Mutational analysis of a minibinder against a DUF1805 domain-containing protein

The target was a DUF1805 domain-containing protein from Thermoprotei.

Target sequence: MKTPYSTISVKIINIDNKKLVGIEIELPNAPPLIILRGDKGFVMCGYLDIKVADKLGLVAARVTGVRSISEMLEKEIVEVTSKASEHGILPGMKVKDIISKL

Starting minibinder sequence: SEEEEVEDAEGVSADDYVEFFKIIARAMPPEDAKELEKLYDEAKKENGGDPAKALREAIQIFMERRAAALQ

All structures and binding effects below were predicted by a model, and experiments might show something different.

1. The binder mutation R56->M gave much lower predicted affinity than the template (the best design so far, here the starting one). In helix 3, R56 had lain against target S6, T7 and I8 and hydrogen-bonded to the S6 backbone. Methionine's side chain cannot donate that bond, which may explain why the variant could not be placed reliably on the target.

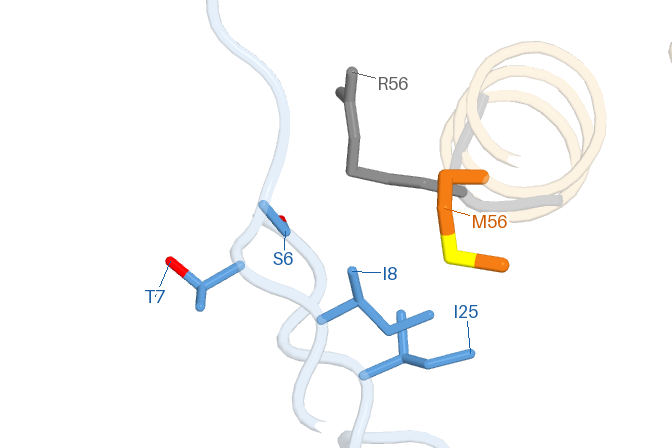
Binder R56->M beside target S6, T7, I8 and I25, with the old side chain in gray, the new one in orange and target residues in blue. These views use one predicted model apiece and draw its polar contacts as dashes; the text goes by what most predictions agree on, which may be fewer bonds.

2. R66->Y left predicted affinity about the same, and the template was retained. Neither arginine nor tyrosine made a lasting contact with the target from this helix 3 position, so the aromatic ring apparently had no surface to cover.

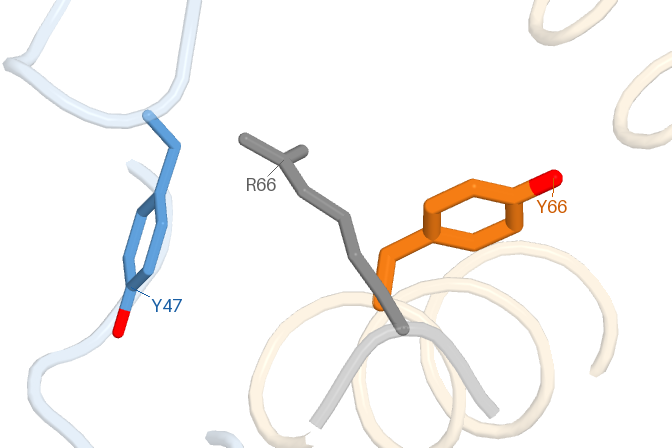
Binder R66->Y, shown with target Y47.

3. With R26->I + E64->M, predicted affinity was far lower. Binder R26 in helix 1 had rested on target L56, while binder E64 in helix 3 only grazed target P28. Both mutations replaced a charge with a hydrophobic group, and no dependable binding mode emerged. The modest original contacts did not explain so large a loss.

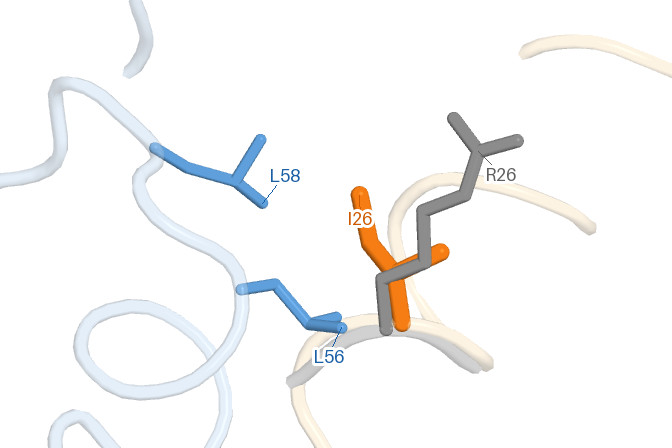
Binder R26->I near target L56 and L58.

4. F20->E + R56->Y lowered predicted affinity sharply. Binder F20 in helix 1 had covered target strand residues V21, G22, I23, I35 and R37, a largely nonpolar patch where burying a carboxylate would probably be costly. Tyrosine also replaced the arginine that bonded to the target S6 backbone. The resulting complex was uncertain, and either mutation could have been responsible.

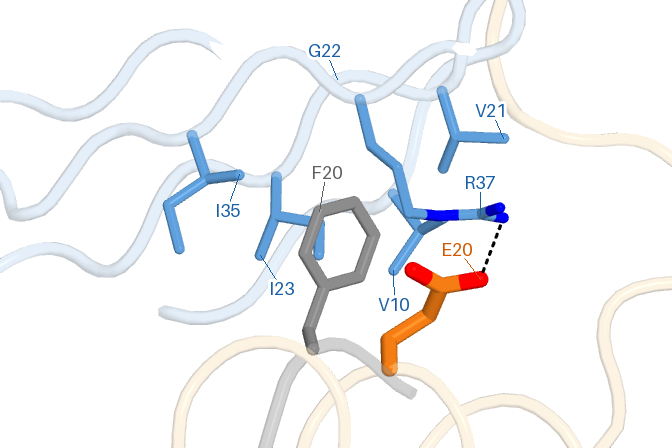
Binder F20->E with target V10, V21, G22, I23, I35 and R37.

5. For F20->Q + L36->F, predicted affinity was much lower than the template's. Glutamine is neutral, but still a polar substitute for a ring lying on target V21, I23 and I35. Binder L36 in helix 2 had no stable target contact, although enlarging it might have disturbed the binder's own fold. With no trustworthy structure for the variant, these explanations could not be separated.

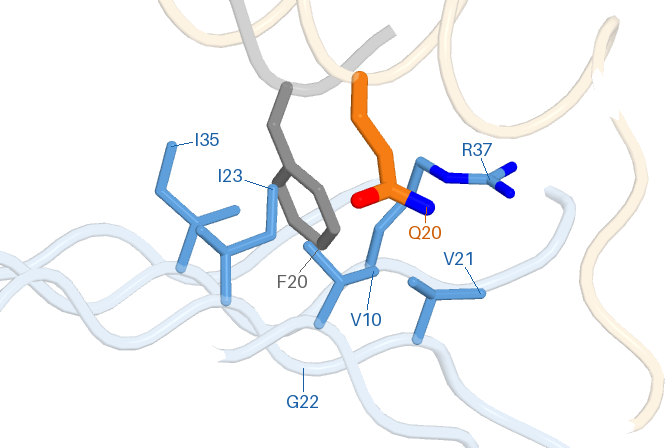
Binder F20->Q among target V10, V21, G22, I23, I35 and R37.

6. A27->S raised predicted affinity, and this variant became the template. Like alanine, the serine in helix 1 sat against target L48 and formed a backbone-to-backbone hydrogen bond with target D49. Elsewhere, binder R56 lost its contact with target T7. A small hydroxyl group may suit this partly polar loop, but the contacts themselves did not account for the gain.

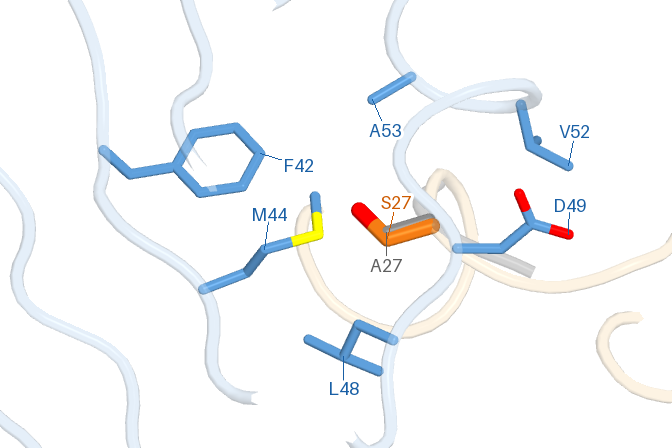
Binder A27->S with target F42, M44, L48, D49, V52 and A53.

7. R26->M made no appreciable difference to predicted affinity and was not kept. Methionine reached target L58 as well as L56, a reasonable match between aliphatic side chains, but binder Q60 lost its hydrogen bond to target S6. The two effects may have offset each other.

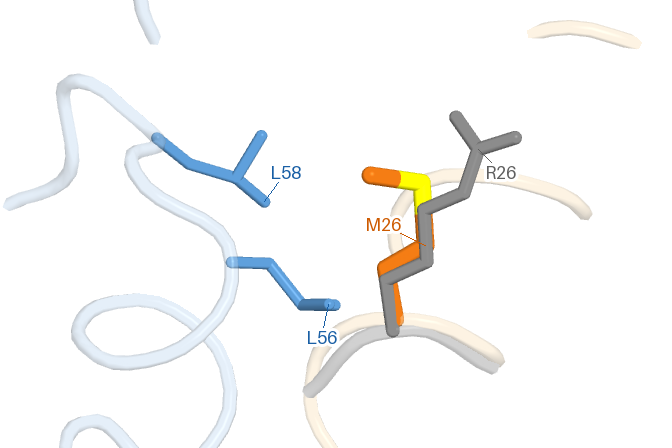
Binder R26->M near target L56 and L58.

8. After S1->N + S27->L, predicted affinity was far lower. Binder S1 had no persistent partner, whereas S27 lay close enough to bond with the backbone of target D49. Leucine may have been too bulky for that close approach, although it was not tested alone and the variant's position on the target was unresolved.

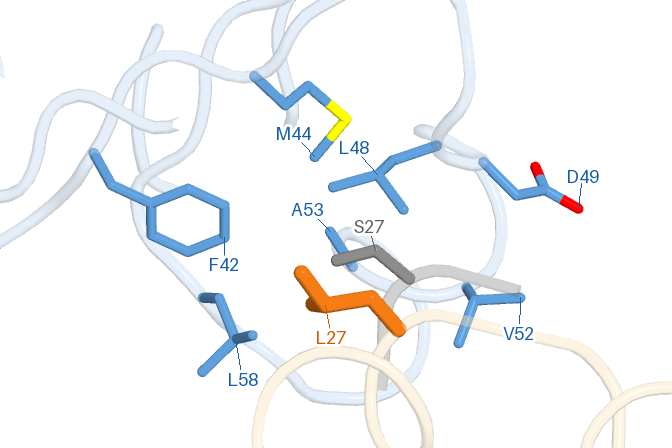
Binder S27->L with target residues including F42, M44, L48, D49 and L58.

9. E7->H + S27->G resulted in much lower predicted affinity. Binder E7, in the N-terminal loop, had not engaged the target consistently. Glycine removed the side chain that met target L48, and it also tends to destabilize helices. That could explain why no well-defined complex was obtained, though a contribution from the histidine could not be excluded.

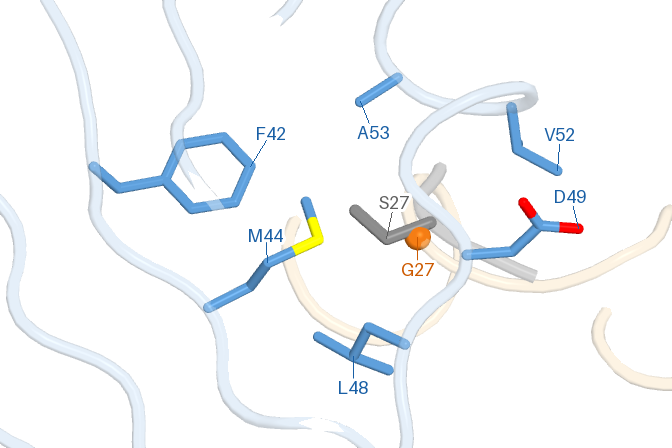
Binder S27->G with target F42, M44, L48, D49, V52 and A53.

10. I23->L left predicted affinity essentially level, so the template stood. Leucine met the same target residues from helix 1 as isoleucine had (I35, R37 and F42), suggesting that the site accepted either branching pattern. Binder R56 regained contact with target T7, while binder Q60 lost its hydrogen bond to target S6.

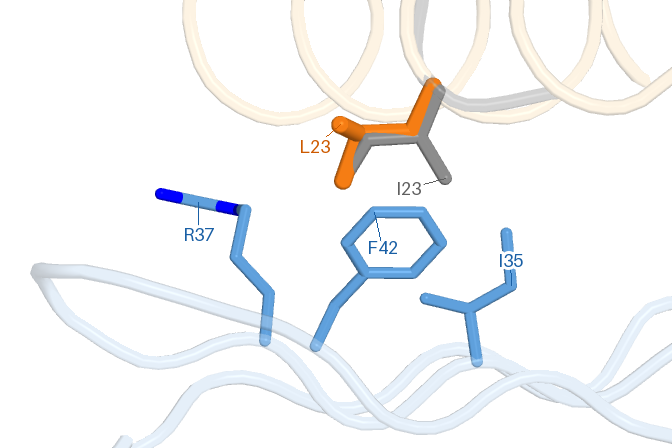
Binder I23->L beside target I35, R37 and F42.

11. The pair Y17->S + F20->L made predicted affinity much lower. Binder Y17 had covered target I8 and V10, next to the patch under binder F20. Both helix 1 rings gave way to smaller side chains, and the model found no convincing placement. Keeping position 20 hydrophobic was therefore not enough in this pair, perhaps because the target strands needed broader coverage.

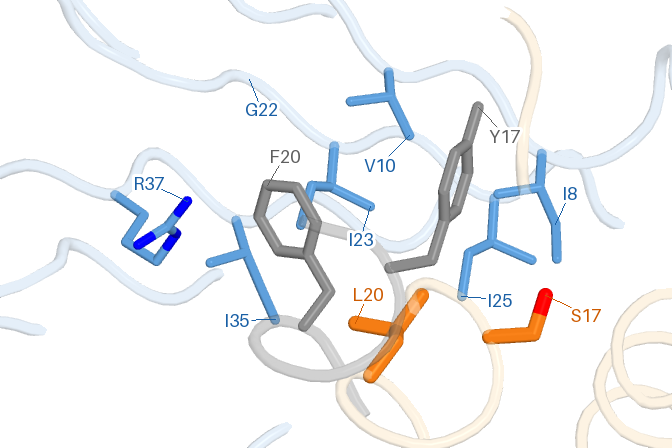
Binder Y17->S + F20->L with target residues including I8, V10, I23, I35 and R37.

12. With G11->L + P29->E, predicted affinity hardly moved, and neither mutation was adopted. Binder G11 had only brushed target I12 and K19, and leucine settled against I12. Binder P29 had been marginally in touch with target D49 and V52, and glutamate put a negative charge near D49. Repulsion there may have cancelled any benefit from the added hydrophobic contact.

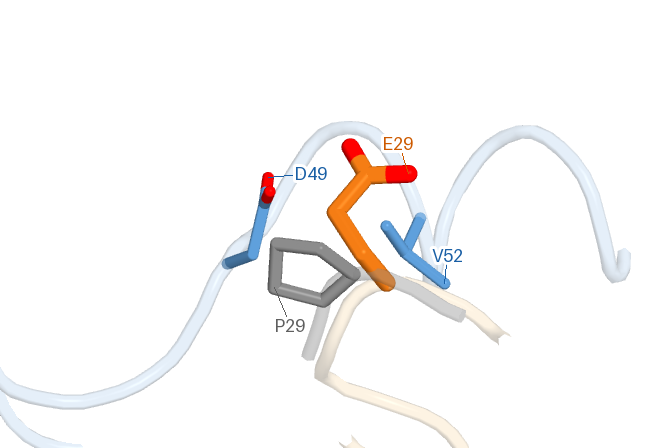
Binder P29->E near target D49 and V52.

13. E3->I + R56->Q gave higher predicted affinity, and both mutations entered the template. Binder E3 had lacked a regular partner, but isoleucine lay against target I15, K96 and I99, whose aliphatic groups suit a nonpolar residue. Binder Q56 touched target T7 and I8, where the template's arginine had met only I8, and its amide could still donate hydrogen bonds. The N-terminal loop also gained backbone hydrogen bonds from binder E4 and V6 to target N14 and I12, respectively. Binder E7 picked up target K11, while binder V12 lost target I12. Closer attachment of this loop plausibly helped, but neither mutation was tested alone.

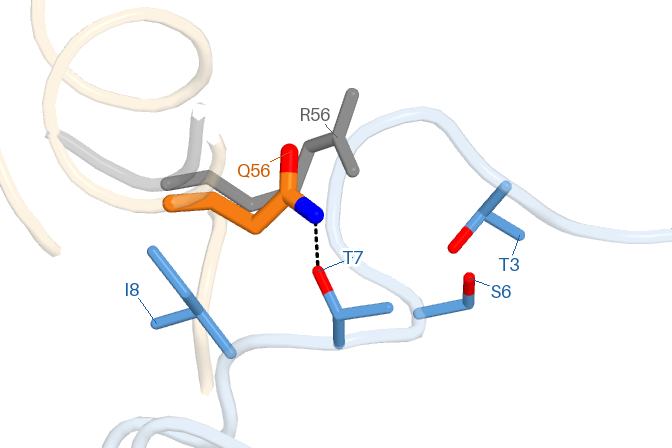
Binder R56->Q with target T3, S6, T7 and I8.

14. S1->N + R26->D produced about the same predicted affinity, leaving the template as it was. Binder residue 1 moved from target I15 to a hydrogen bond with target D16, and binder D26 stayed on target L56 despite the charge reversal. Binder E5 met target I69 but also approached the like-charged target E24. Binder V12 gained target V21 as binder Y17 lost target I23, so gains and losses may have balanced.

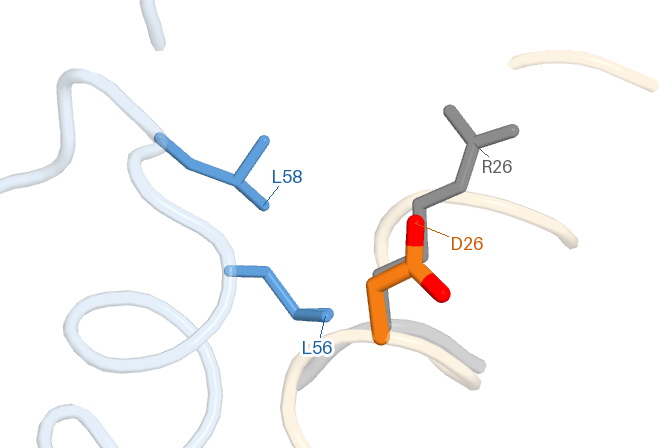
Binder R26->D near target L56 and L58.

15. Following S1->N + I3->P, predicted affinity was lower. Binder residue 1 no longer touched target I15, and proline merely skimmed target N14 where isoleucine had engaged I15, K96 and I99. Binder E7 also lost target K11. Since S1->N had been tolerated in step 14, loss of the hydrophobic anchor at position 3 was the likelier cause.

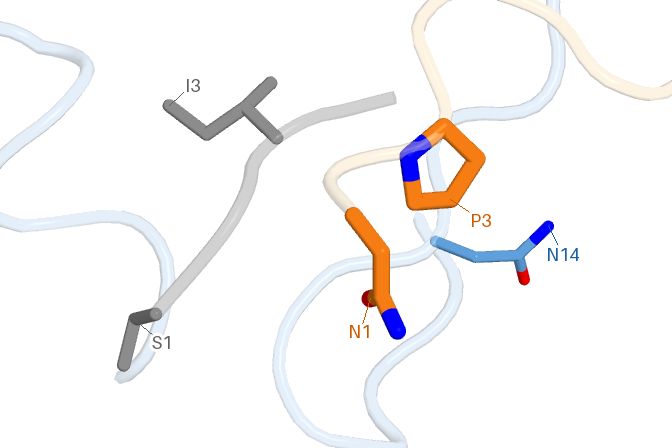
Binder S1->N + I3->P with target N14, the old binder superimposed on the new pose.

16. E2->H + L55->R led to far lower predicted affinity. Binder residue 2 remained at the fringe of target I15 and D16. In helix 3, L55 had rested on target I8 and I25, whereas arginine held no stable contact, probably because its charge suited that nonpolar surface poorly. The binder's loop gained backbone bonds to target V10 and I12 and a contact with I13, but binder I3 lost target I99 and binder E5 lost its salt bridge to target K11. The extra backbone pairing did not rescue the variant.

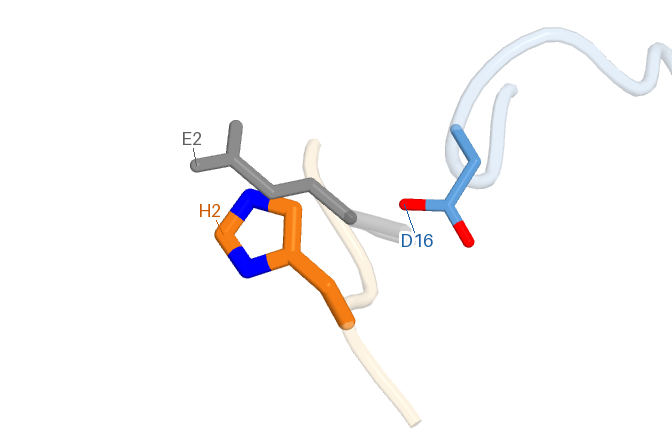
Binder E2->H beside target D16.

17. Combining E7->L + A52->V lowered predicted affinity greatly. Binder E7 had lain against target K11, and leucine removed a charge complementary to that lysine. Binder A52 in helix 3 had scarcely reached target I8, and the bulkier, beta-branched valine might have crowded the site or weakened the helix. The modelled complex was too uncertain to distinguish these possibilities.

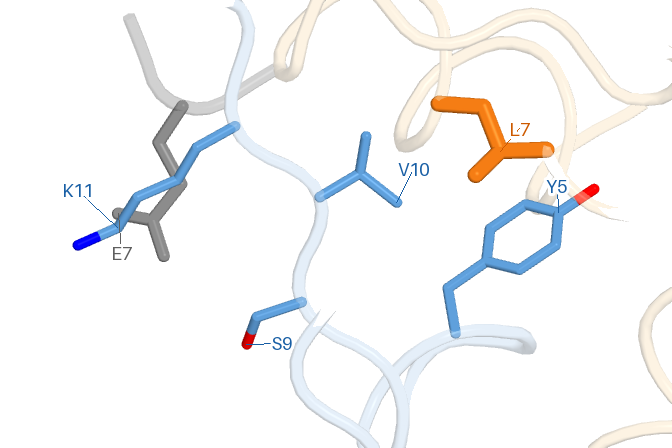
Binder E7->L with target Y5, S9, V10 and K11, the variant superimposed on the earlier design's pose.

18. I3->W + Y17->R left predicted affinity much lower than the template's. Tryptophan may have been too large for the site formed by target I15, K96 and I99. Arginine put a charge where binder Y17 had covered the nonpolar target residues I8, V10 and I23. Either mutation could have accounted for the lack of a credible binding mode.

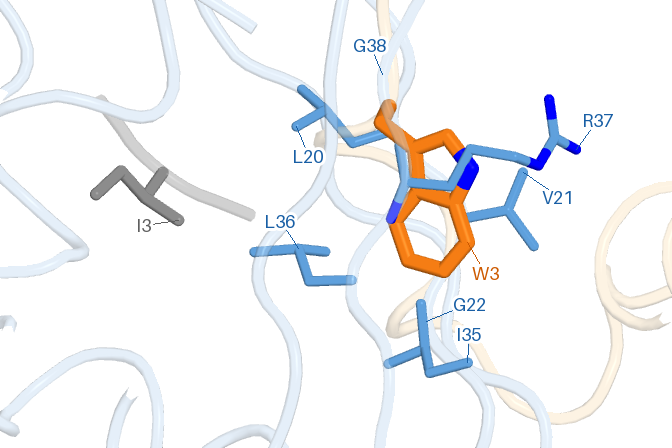
Binder I3->W with target residues including L20, V21, I35 and R37, the variant superimposed on the earlier design's pose.

19. With E5->A + R26->D, predicted affinity was higher, and both mutations were carried forward. Binder E5 had touched target I13, formed a salt bridge with K11 and hydrogen-bonded to S70. Alanine gave up those polar bonds and sat against target I13 and I69, while binder D26 kept the contact with target L56. Binder I3 additionally reached target I13 and L73, and binder A9 met target V10, although the backbone bond to target N14 and the contact of binder Y17 with target I23 were lost. Because R26->D had brought no gain in the step 14 pair, the small alanine may have let the loop seat more closely, but its effect was not isolated.

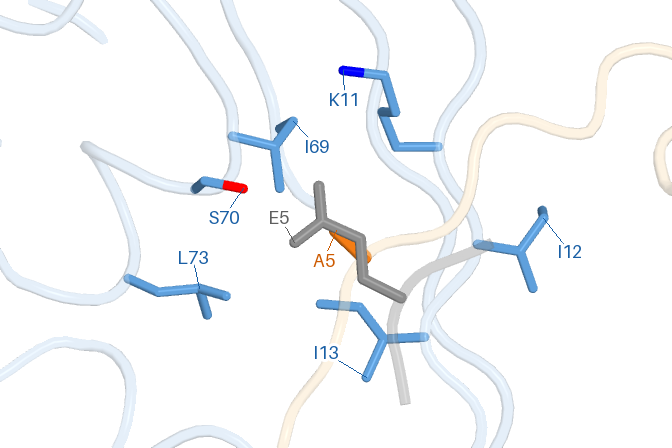
Binder E5->A with target K11, I12, I13, I69, S70 and L73.

The best design overall came from step 19 and carried E3->I + E5->A + R26->D + A27->S + R56->Q. Its predicted affinity was much higher than that of the starting design, and its interface was modelled with confidence.

Final sequence: SEIEAVEDAEGVSADDYVEFFKIIADSMPPEDAKELEKLYDEAKKENGGDPAKALQEAIQIFMERRAAALQ

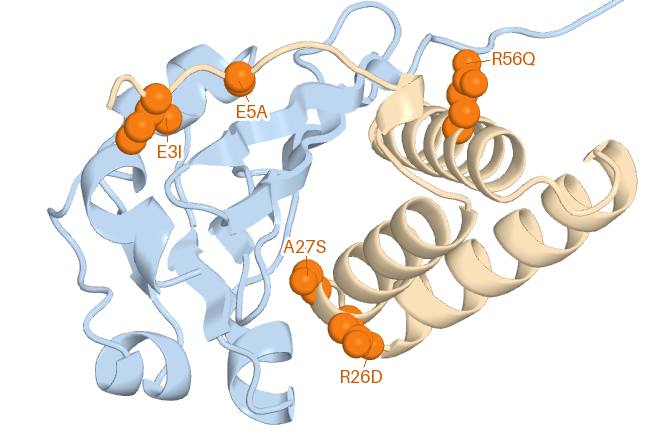
The whole final complex, with the target in pale blue, the binder in pale orange and side chains that differ from the start as orange spheres.

Taken together, the predictions favored a binder that covered the target's nonpolar strands with aromatic residues at binder positions 17 and 20 and aliphatic ones at 23 and 55. Binder I24, I59 and M63 extended this surface, and binder D16 and Q60 bonded to target R37 and S6, respectively, although none of these was varied. In the binder's N-terminal loop, the favored combination was isoleucine at 3 and alanine at 5, facing the hydrophobic surface around target I13, I15, I69 and L73, with the loop backbone paired to target V10 and I12.

Binder position 27 did best with a small serine beside target L48 and D49, and position 56 with a polar hydrogen-bond donor, glutamine or arginine, near target S6. Binder position 26 accepted arginine, methionine or aspartate. The predictions disfavored methionine at binder position 56 and, on the less direct evidence of paired mutations, charged or smaller residues at 17 and 20, arginine at 55, leucine or glycine at 27, and proline or tryptophan at 3.